# A minibinder against the exposed strand of a DUF374 protein

An exposed β-strand poses a double problem: its backbone needs hydrogen-bond partners in the right register, while its greasy side chains need a cover that fits. The target, a DUF374 domain-containing protein from an Elusimicrobiota bacterium, offered such a strand to a 70-residue minibinder. Every structure and every effect of a substitution was computed, not measured.

Target sequence: MTPGPVAAAAVPLSSRLLSLLIYLYMRLVYATVRLVTPPPPKEFPQSILVHWHHQLAYCICAHRGRRAAALVSRSSDGEFINGALRLLGYETVRGSSSKGAARALILLLRKAEEGFSLAMTPDGPKGPARKAQPGALYLAQKTGLPILPISCATAWRIVFNSWDRFNFPLPFSRAAIVYGEPLKVAPGDDLESAARELESRLDGACAEAERLLGAGR

Starting binder: EEEEEEDDEYVIIEYDYNEDNGNPTVTLKFSSSASLSQILFALFLAHLMAYFLRKSKTKARIFIKFKKKN

Predicted structure:
């Protein structure tokens, strides 16, 4: 039985507690890491913030406190992340991996019109890893907002044996936050070509983050 | 005989020195049937292993089997 709108509306107490624990853990990680790169700017121009799914945990914590709306799947894992994102101050838009995907994009367009930045993982929630799905490119094209590619890496992490090799960051780690060149998608641009360019910029940011963490030891 | 099947609930925690960047990597593997509490327990053990072995250029593995009741 797949959770539906009723389950999303009536979040169980255990789910709220887990969201709080995830939030507190992520704040501990953020408070204890040693950044080898400049800290994130306090403010960004309105943009579409994107990062690969495997770096979600540190990225959402590192960029908290901004006026942003994040896309979150309706899965049971999404319930925990939704709670943590809201505790971090994000607005959230819930979307499924089925016919509801178009509706989620419409809701994100409304958030952009209200002045929110958007936050997305272009390869999530089901992968394949590091393959950008068209949603973020579509939003960039429709809104005119630039896509800001981001990599947020901690040198020390627990890696889950999952489709994305999800990174669970460890406290007291060295960390790097790298921004790729912002990407604009003009009206009429081919979204598939833009997706390949986005992948290149995200992978480049990830490679640079790992290089900085390796060089800094 | 059923106790030998893949229905068992398990987690595996592997510590490995990451030769590519010189940092340790901890990998958490779990069966699809593993419960949330088992995964959280494994995460706790993974933290202990990471911090206890953090300077070691070694490999270590913990395998935990939660035998399914018949």
């Amino acid at each position: 039985m797949t959770p539906g709108p009723v389950a999303a509306a009536a979040v169980p107490l255990s789910s709220r507690l887990l969201s709080l624990l995830i939030y507190l853990y992520m704040r501990l990680v953020y408070a204890t890491v040693r950044l080898v790169t400049p800290p994130p700017p306090k403010e960004f121009p309105q943009s579409i913030l994107v990062h690969w799914h495997h770096q979600l945990a540190y990225c959402i914590c590192a960029h908290r406190g901004r006026r942003a709306a994040a896309l979150v799947s309706r899965s049971s894992d999404g319930e925990f992340i939704n709670g943590a994102l809201r505790l971090l101050g994000y607005e959230t838009v819930r979307g499924s991996s089925s016919k509801g995907a178009a509706r989620a994009l419409i809701l994100l367009l409304r958030k952009a019109e209200e002045g929110f930045s958007l936050a997305m993982t272009p390869d999530g929630p089901k992968g394949p890893a590091r393959k950008a799905q068209p949603g973020a490119l579509y939003l960039a094209q429709k809104t005119g907002l630039p896509i800001l590619p981001i990599s947020c890496a901690t040198a020390w992490r627990i890696v889950f044996n999952s489709w994305d090799r999800f990174n669970f960051p460890l406290p007291f780690s060295r960390a790097a936050i790298v921004y790729g060149e912002p990407l604009k998608v003009a009206p009429g641009d081919d979204l598939e070509s833009a997706a390949r360019e986005l992948e290149s910029r995200l992978d480049g940011a990830c490679a640079e983050a790992e290089r900085l963490l390796g060089a800094g030891r | 005989e059923e106790e030998e099947e893949e229905d068992d609930e398990y987690v595996i925690i592997e510590y490995d020195y990451n030769e590519d960047n010189g940092n340790p990597t901890v990998t958490l593997k779990f069966s699809s049937s593993a419960s949330l509490s088992q995964i959280l327990f494994a995460l706790f053990l993974a933290h202990l292993m990471a911090y206890f072995l953090r300077k070691s250029k070694t490999k270590a593995r913990i395998f935990i089997k939660f035998k399914k009741k018949n």

The binder laid its second strand along the target's Val159 and Asn161, and its helix across Trp156, Ile158, Phe160 and Phe168. All substitutions were in the binder, each mutant being made from and compared with the parent, the best design so far.

## The paired strand and its helix

The first mutant combined K29Q, L43F and Y51D. Lys29 had rested on the target's Asn161 and Leu43 on Ile158, Phe160 and Phe168, while Tyr51 had no consistent partner. This mutant was predicted to be a far weaker binder. No reliable pose emerged, so the cause could not be singled out.

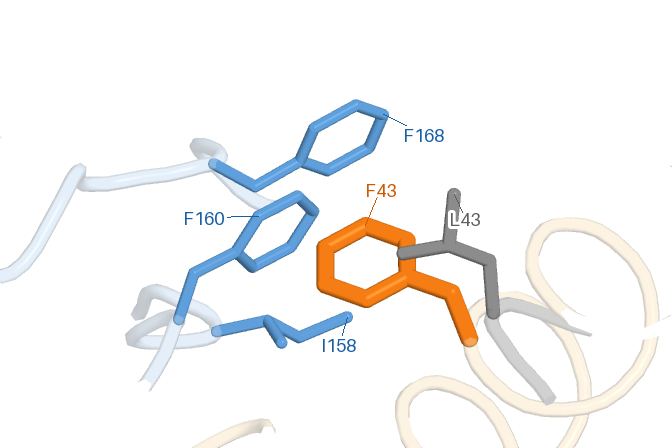
L43F overlaid on the parent's pose near Ile158, Phe160 and Phe168, with the old side chain gray, the new one orange and target residues blue. Here and below, any dashes link polar atoms that lie close in one sampled model; some don't hold up in repeat predictions, and the text doesn't count them.

Next came V26A, L28A and A50G. Val26 and Leu28 had paired with the target's backbone and covered Ile158 and Phe160 respectively; Ala50 had grazed Leu170. The change badly hurt predicted binding. The pose became uncertain, perhaps because smaller side chains removed hydrophobic cover or glycine loosened the helix.

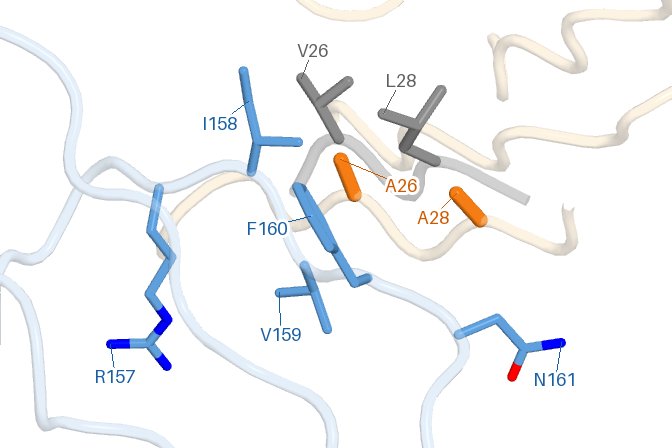
L28A and V26A overlaid on the parent's pose beside target residues Arg157 to Asn161.

V26M, T27M and A46M replaced two residues lying against the target's Ile158, along with Thr27, which brushed Val159 and Arg165. With these, the target was expected to be held much more weakly. There was no dependable pose, and crowding by the longer methionines was only one possible reason.

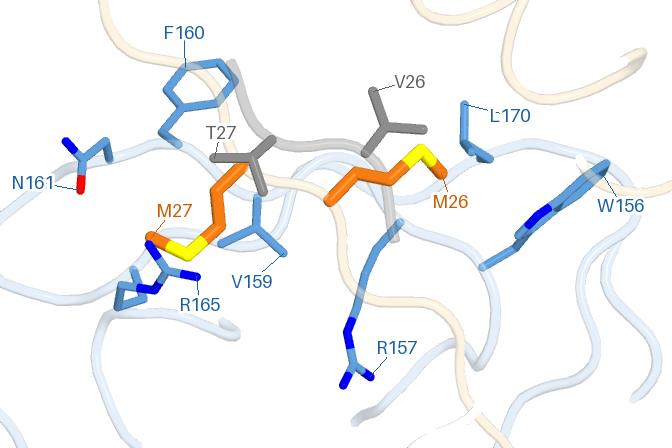
V26M and T27M overlaid on the parent's pose near the target's Arg157, Val159 and Arg165.

## Trp156 and the target's C-terminus

R54I replaced a helix arginine that leaned on the target's Trp156. In predicted binding, the mutant was superior, and it became the parent. Ile54 kept that contact, plausibly giving the indole ring a more compact, nonpolar neighbour. Elsewhere, binder Asn21 gained hydrogen bonds to Glu210 and the Ala215 backbone, and binder Asn23 settled against Ala155.

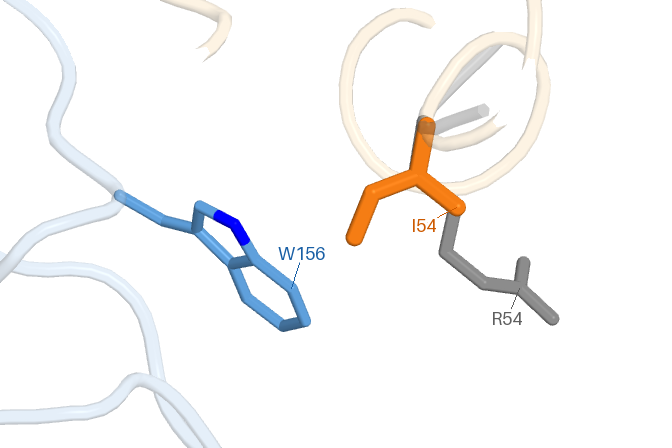
R54I beside the target's Trp156.

N21T altered the loop asparagine that made those bonds to Glu210 and Ala215. It was predicted to roughly preserve affinity, and the parent stayed. Thr21 only skimmed the target's Leu213, Gly214 and Ala215, while binder Asn23 lost Ala215 and Val26 lost a backbone bond to Arg157. Those contacts were apparently dispensable here.

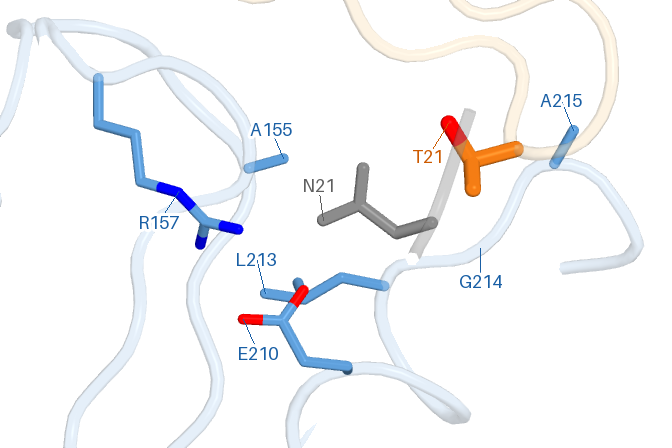
N21T near the target's Glu210, Leu213, Gly214 and Ala215.

N23I replaced a residue that touched the target's Ala155 and Ala215 and hydrogen-bonded to the Leu213 backbone. The mutant was modelled as a weaker binder. Ile23 lay against Leu213 and Gly214, but its side chain could not hydrogen-bond. Binder Asn21 also lost both its bonds, and Thr25 came off Val159.

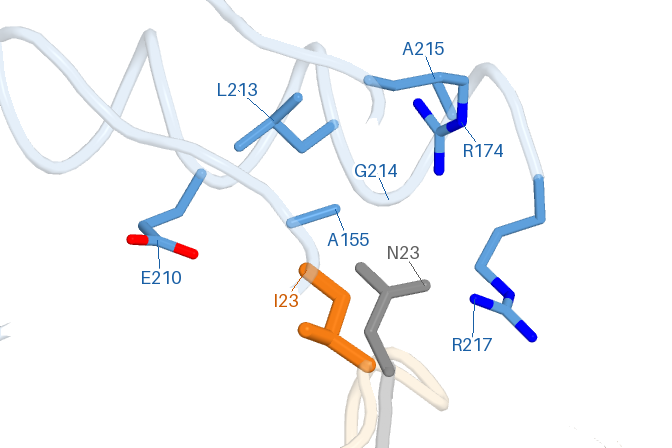
N23I near the target's Ala155, Leu213, Gly214 and Ala215.

N23V put a smaller side chain in place of the same asparagine. The change hurt computed binding. Val23 found no lasting partner, and the binder's Asn21, Thr25 and Val26 each lost a contact. Together, these two mutants suggested that position 23 needed a polar group or disliked β-branching.

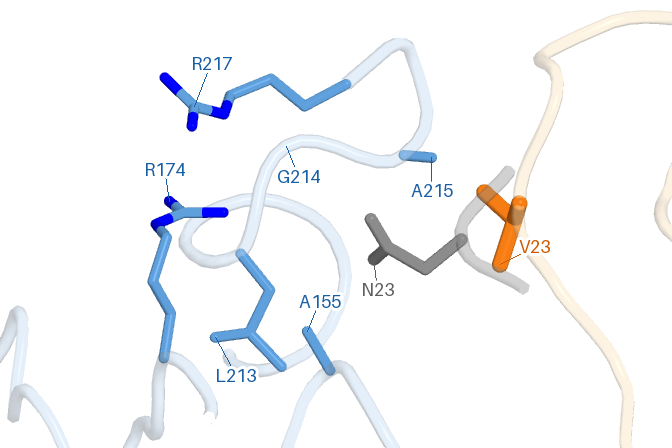
N23V near the target's Ala155, Leu213 and Ala215.

## The Tyr25 patch and the start of the strand

H47Y changed a histidine that hydrogen-bonded to the target's Tyr25 and nestled among that ring, Ile158, Phe168 and Leu170. If it were adopted, the predicted hold on the target would be far weaker. No trustworthy pose remained. Tyrosine was probably too long for the niche and unable to reproduce the imidazole's bond.

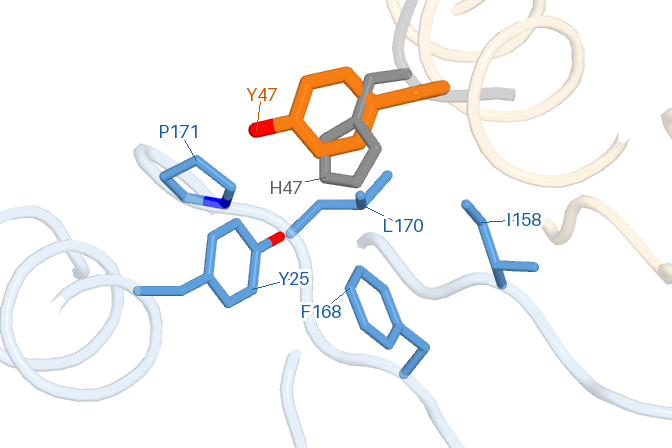
H47Y overlaid on the parent's pose among the target's Tyr25, Ile158, Phe168 and Leu170.

E9D, N21T and P24M came together. Glu9 had no regular contact, Asn21 bonded to the target's Glu210 and Ala215, and Pro24 sat on Trp156. In modelled binding this mutant was far superior, and all three substitutions were carried forward.

The pose shifted. Met24 formed backbone bonds with the target's Ala155 and Arg157 and lay across Trp156 and Leu170. Thr21 touched Gly214 and bonded through its backbone to Arg174, as binder Gly22 did to Trp156. Asn23 let go of Leu213 and Ala215, and Asp9 stayed clear of the target. Proline lacks a backbone NH, so replacing it plausibly extended the strand pairing, although P24M was never tested alone.

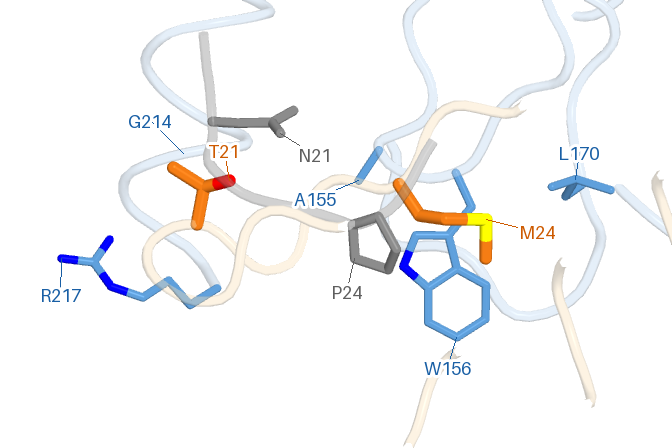
N21T and P24M near the target's Ala155, Trp156, Leu170 and Gly214, with the old binder overlaid on the new pose.

## Along Ile158, Phe160 and Leu170

D20S, V26E and F30M followed. Asp20 had bonded through its backbone to the target's Arg217, Val26 had paired with Arg157 and Val159, and Phe30 had covered Phe160 while its backbone bonded to Asn161. The trio was predicted to reduce affinity sharply. Ser20 and Met30 lost their contacts; Glu26 kept the pairing but brought a charge against Ile158. Either effect could have contributed.

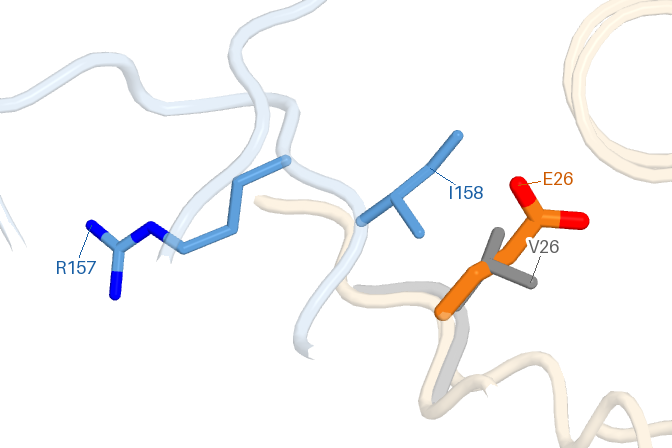
V26E beside the target's Arg157 and Ile158.

F30H, L43F and A46D altered the binder's cover over the target's Phe160, the Ile158–Phe160–Phe168 cluster and Ile158, respectively. The mutant was computed to be a much weaker binder. His30 disengaged, while Phe43 and Asp46 kept their partners; binder Leu28 lost Ile158 and His47 lost Phe168. A buried carboxylate, extra bulk or the lost aromatic contact might each have been costly.

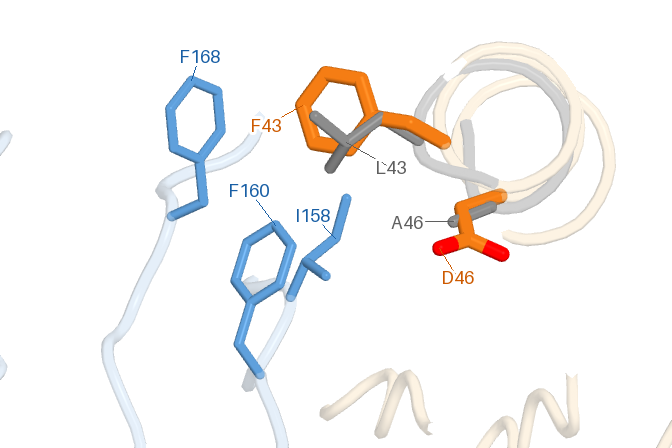
L43F and A46D against the target's Ile158, Phe160 and Phe168.

Then came T27S, F30Y and Y51S. Thr27 had grazed the target's Val159 and Arg165, and Phe30 had engaged Phe160 and Asn161. Tyr51 by now lay on Trp156, Leu170 and Pro171, hydrogen-bonding to the proline's backbone. The change hurt predicted binding. Ser27 still brushed Val159 and Tyr30 kept only Phe160, but Ser51 reached nothing consistently, making the lost ring a likely contributor.

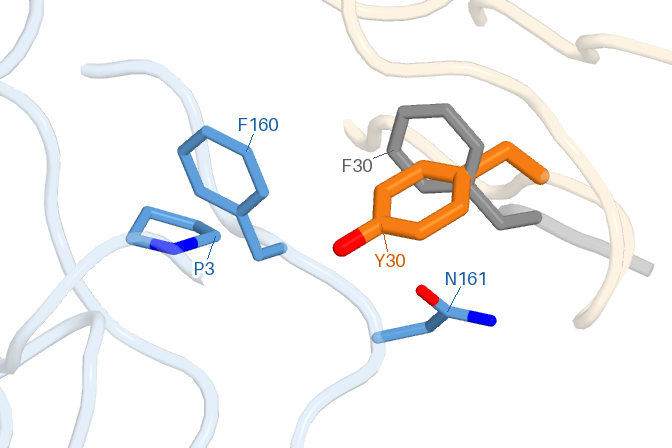
F30Y near the target's Pro3, Phe160 and Asn161.

M24Y, V26E and T27V changed the two residues paired with the target's Ala155, Arg157 and Val159, plus the lightly engaged Thr27. With these, the target was expected to be held far more loosely. The pose could not be defined. V26E had now appeared in two poor mutants, though never alone.

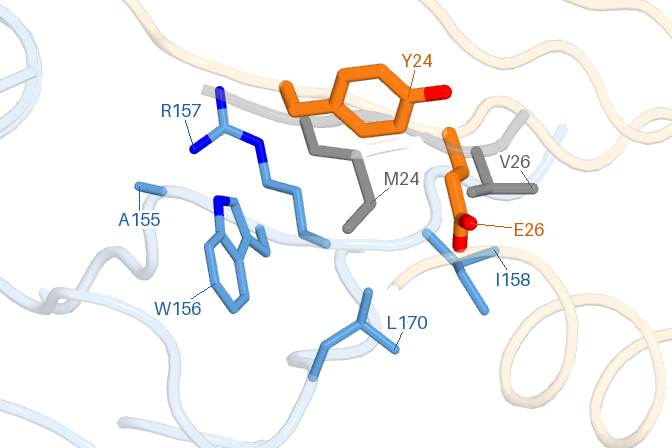
M24Y and V26E overlaid on the parent's pose beside target residues Ala155 to Ile158 and Leu170.

A50L enlarged a helix residue that just reached the target's Leu170. In predicted binding, the mutant was far inferior. Leu50 pressed on Ile158 and Leu170, and binder Thr25 gained Arg157. The added contacts did not explain the loss, though leucine may have overfilled a tight space.

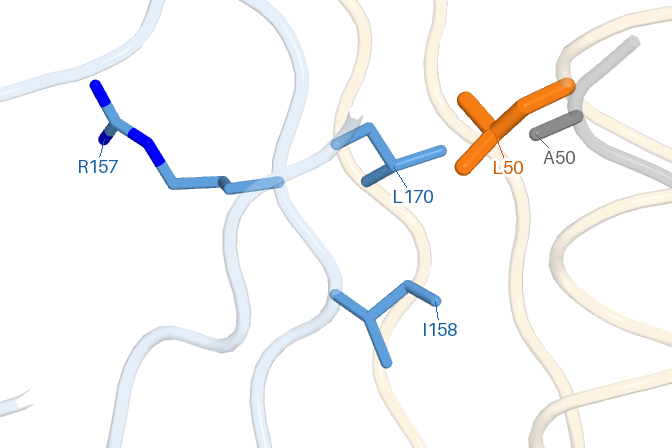
A50L among the target's Arg157, Ile158 and Leu170.

F30Y alone added a hydroxyl to the residue engaging the target's Phe160 and Asn161. It was predicted to leave affinity about the same, and the parent was kept. Tyr30 retained the aromatic contact without the backbone bond. The earlier loss with T27S, F30Y and Y51S therefore probably came from position 51 or 27.

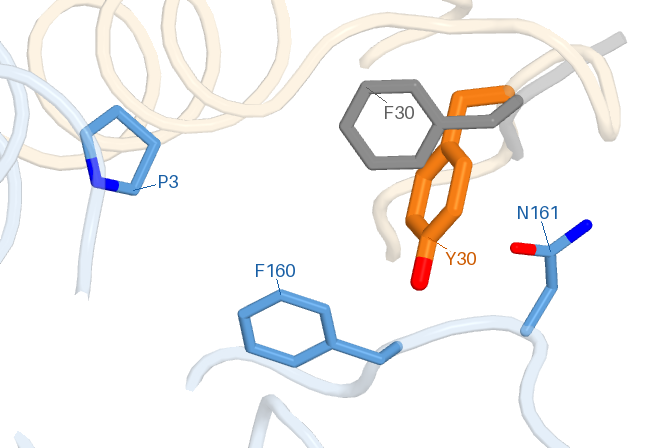
F30Y alone, near the target's Pro3, Phe160 and Asn161.

## What the site asks of a binder

The best design carried E9D, N21T, P24M and R54I. It had a confidently modelled interface and was predicted to bind far better than the starting design.

Final binder: EEEEEEDDDYVIIEYDYNEDTGNMTVTLKFSSSASLSQILFALFLAHLMAYFLIKSKTKARIFIKFKKKN

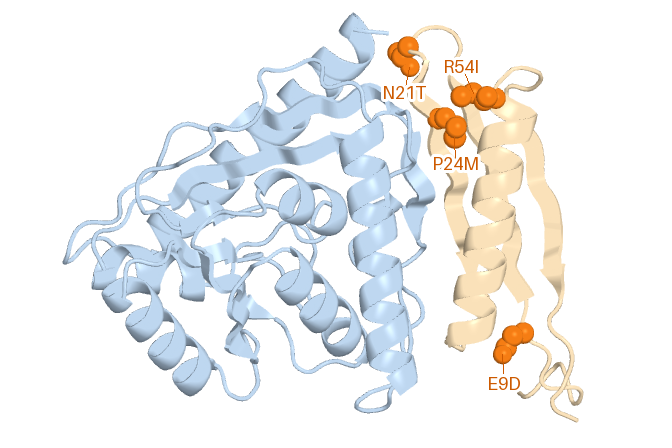
The final complex, with the target pale blue, the binder pale orange and side chains differing from the start as orange spheres.

The predictions favored a strand whose positions 24, 26 and 28 paired with the target's backbone from Ala155 to Asn161. Methionine, valine and leucine served there, with a polar asparagine at 23 and phenylalanine or tyrosine at 30 over the target's Phe160.

On the binder's helix, they favored Leu43 over the target's hydrophobic cluster, small alanines at 46 and 50, His47 against the target's Tyr25, and Tyr51 and Ile54 over Trp156. Single substitutions argued against extra bulk at 47 or 50 and branched hydrophobic residues at 23. Combined mutants suggested, less firmly, avoiding proline at 24, acidic residues against the target's Ile158, and smaller side chains at 26 and 28.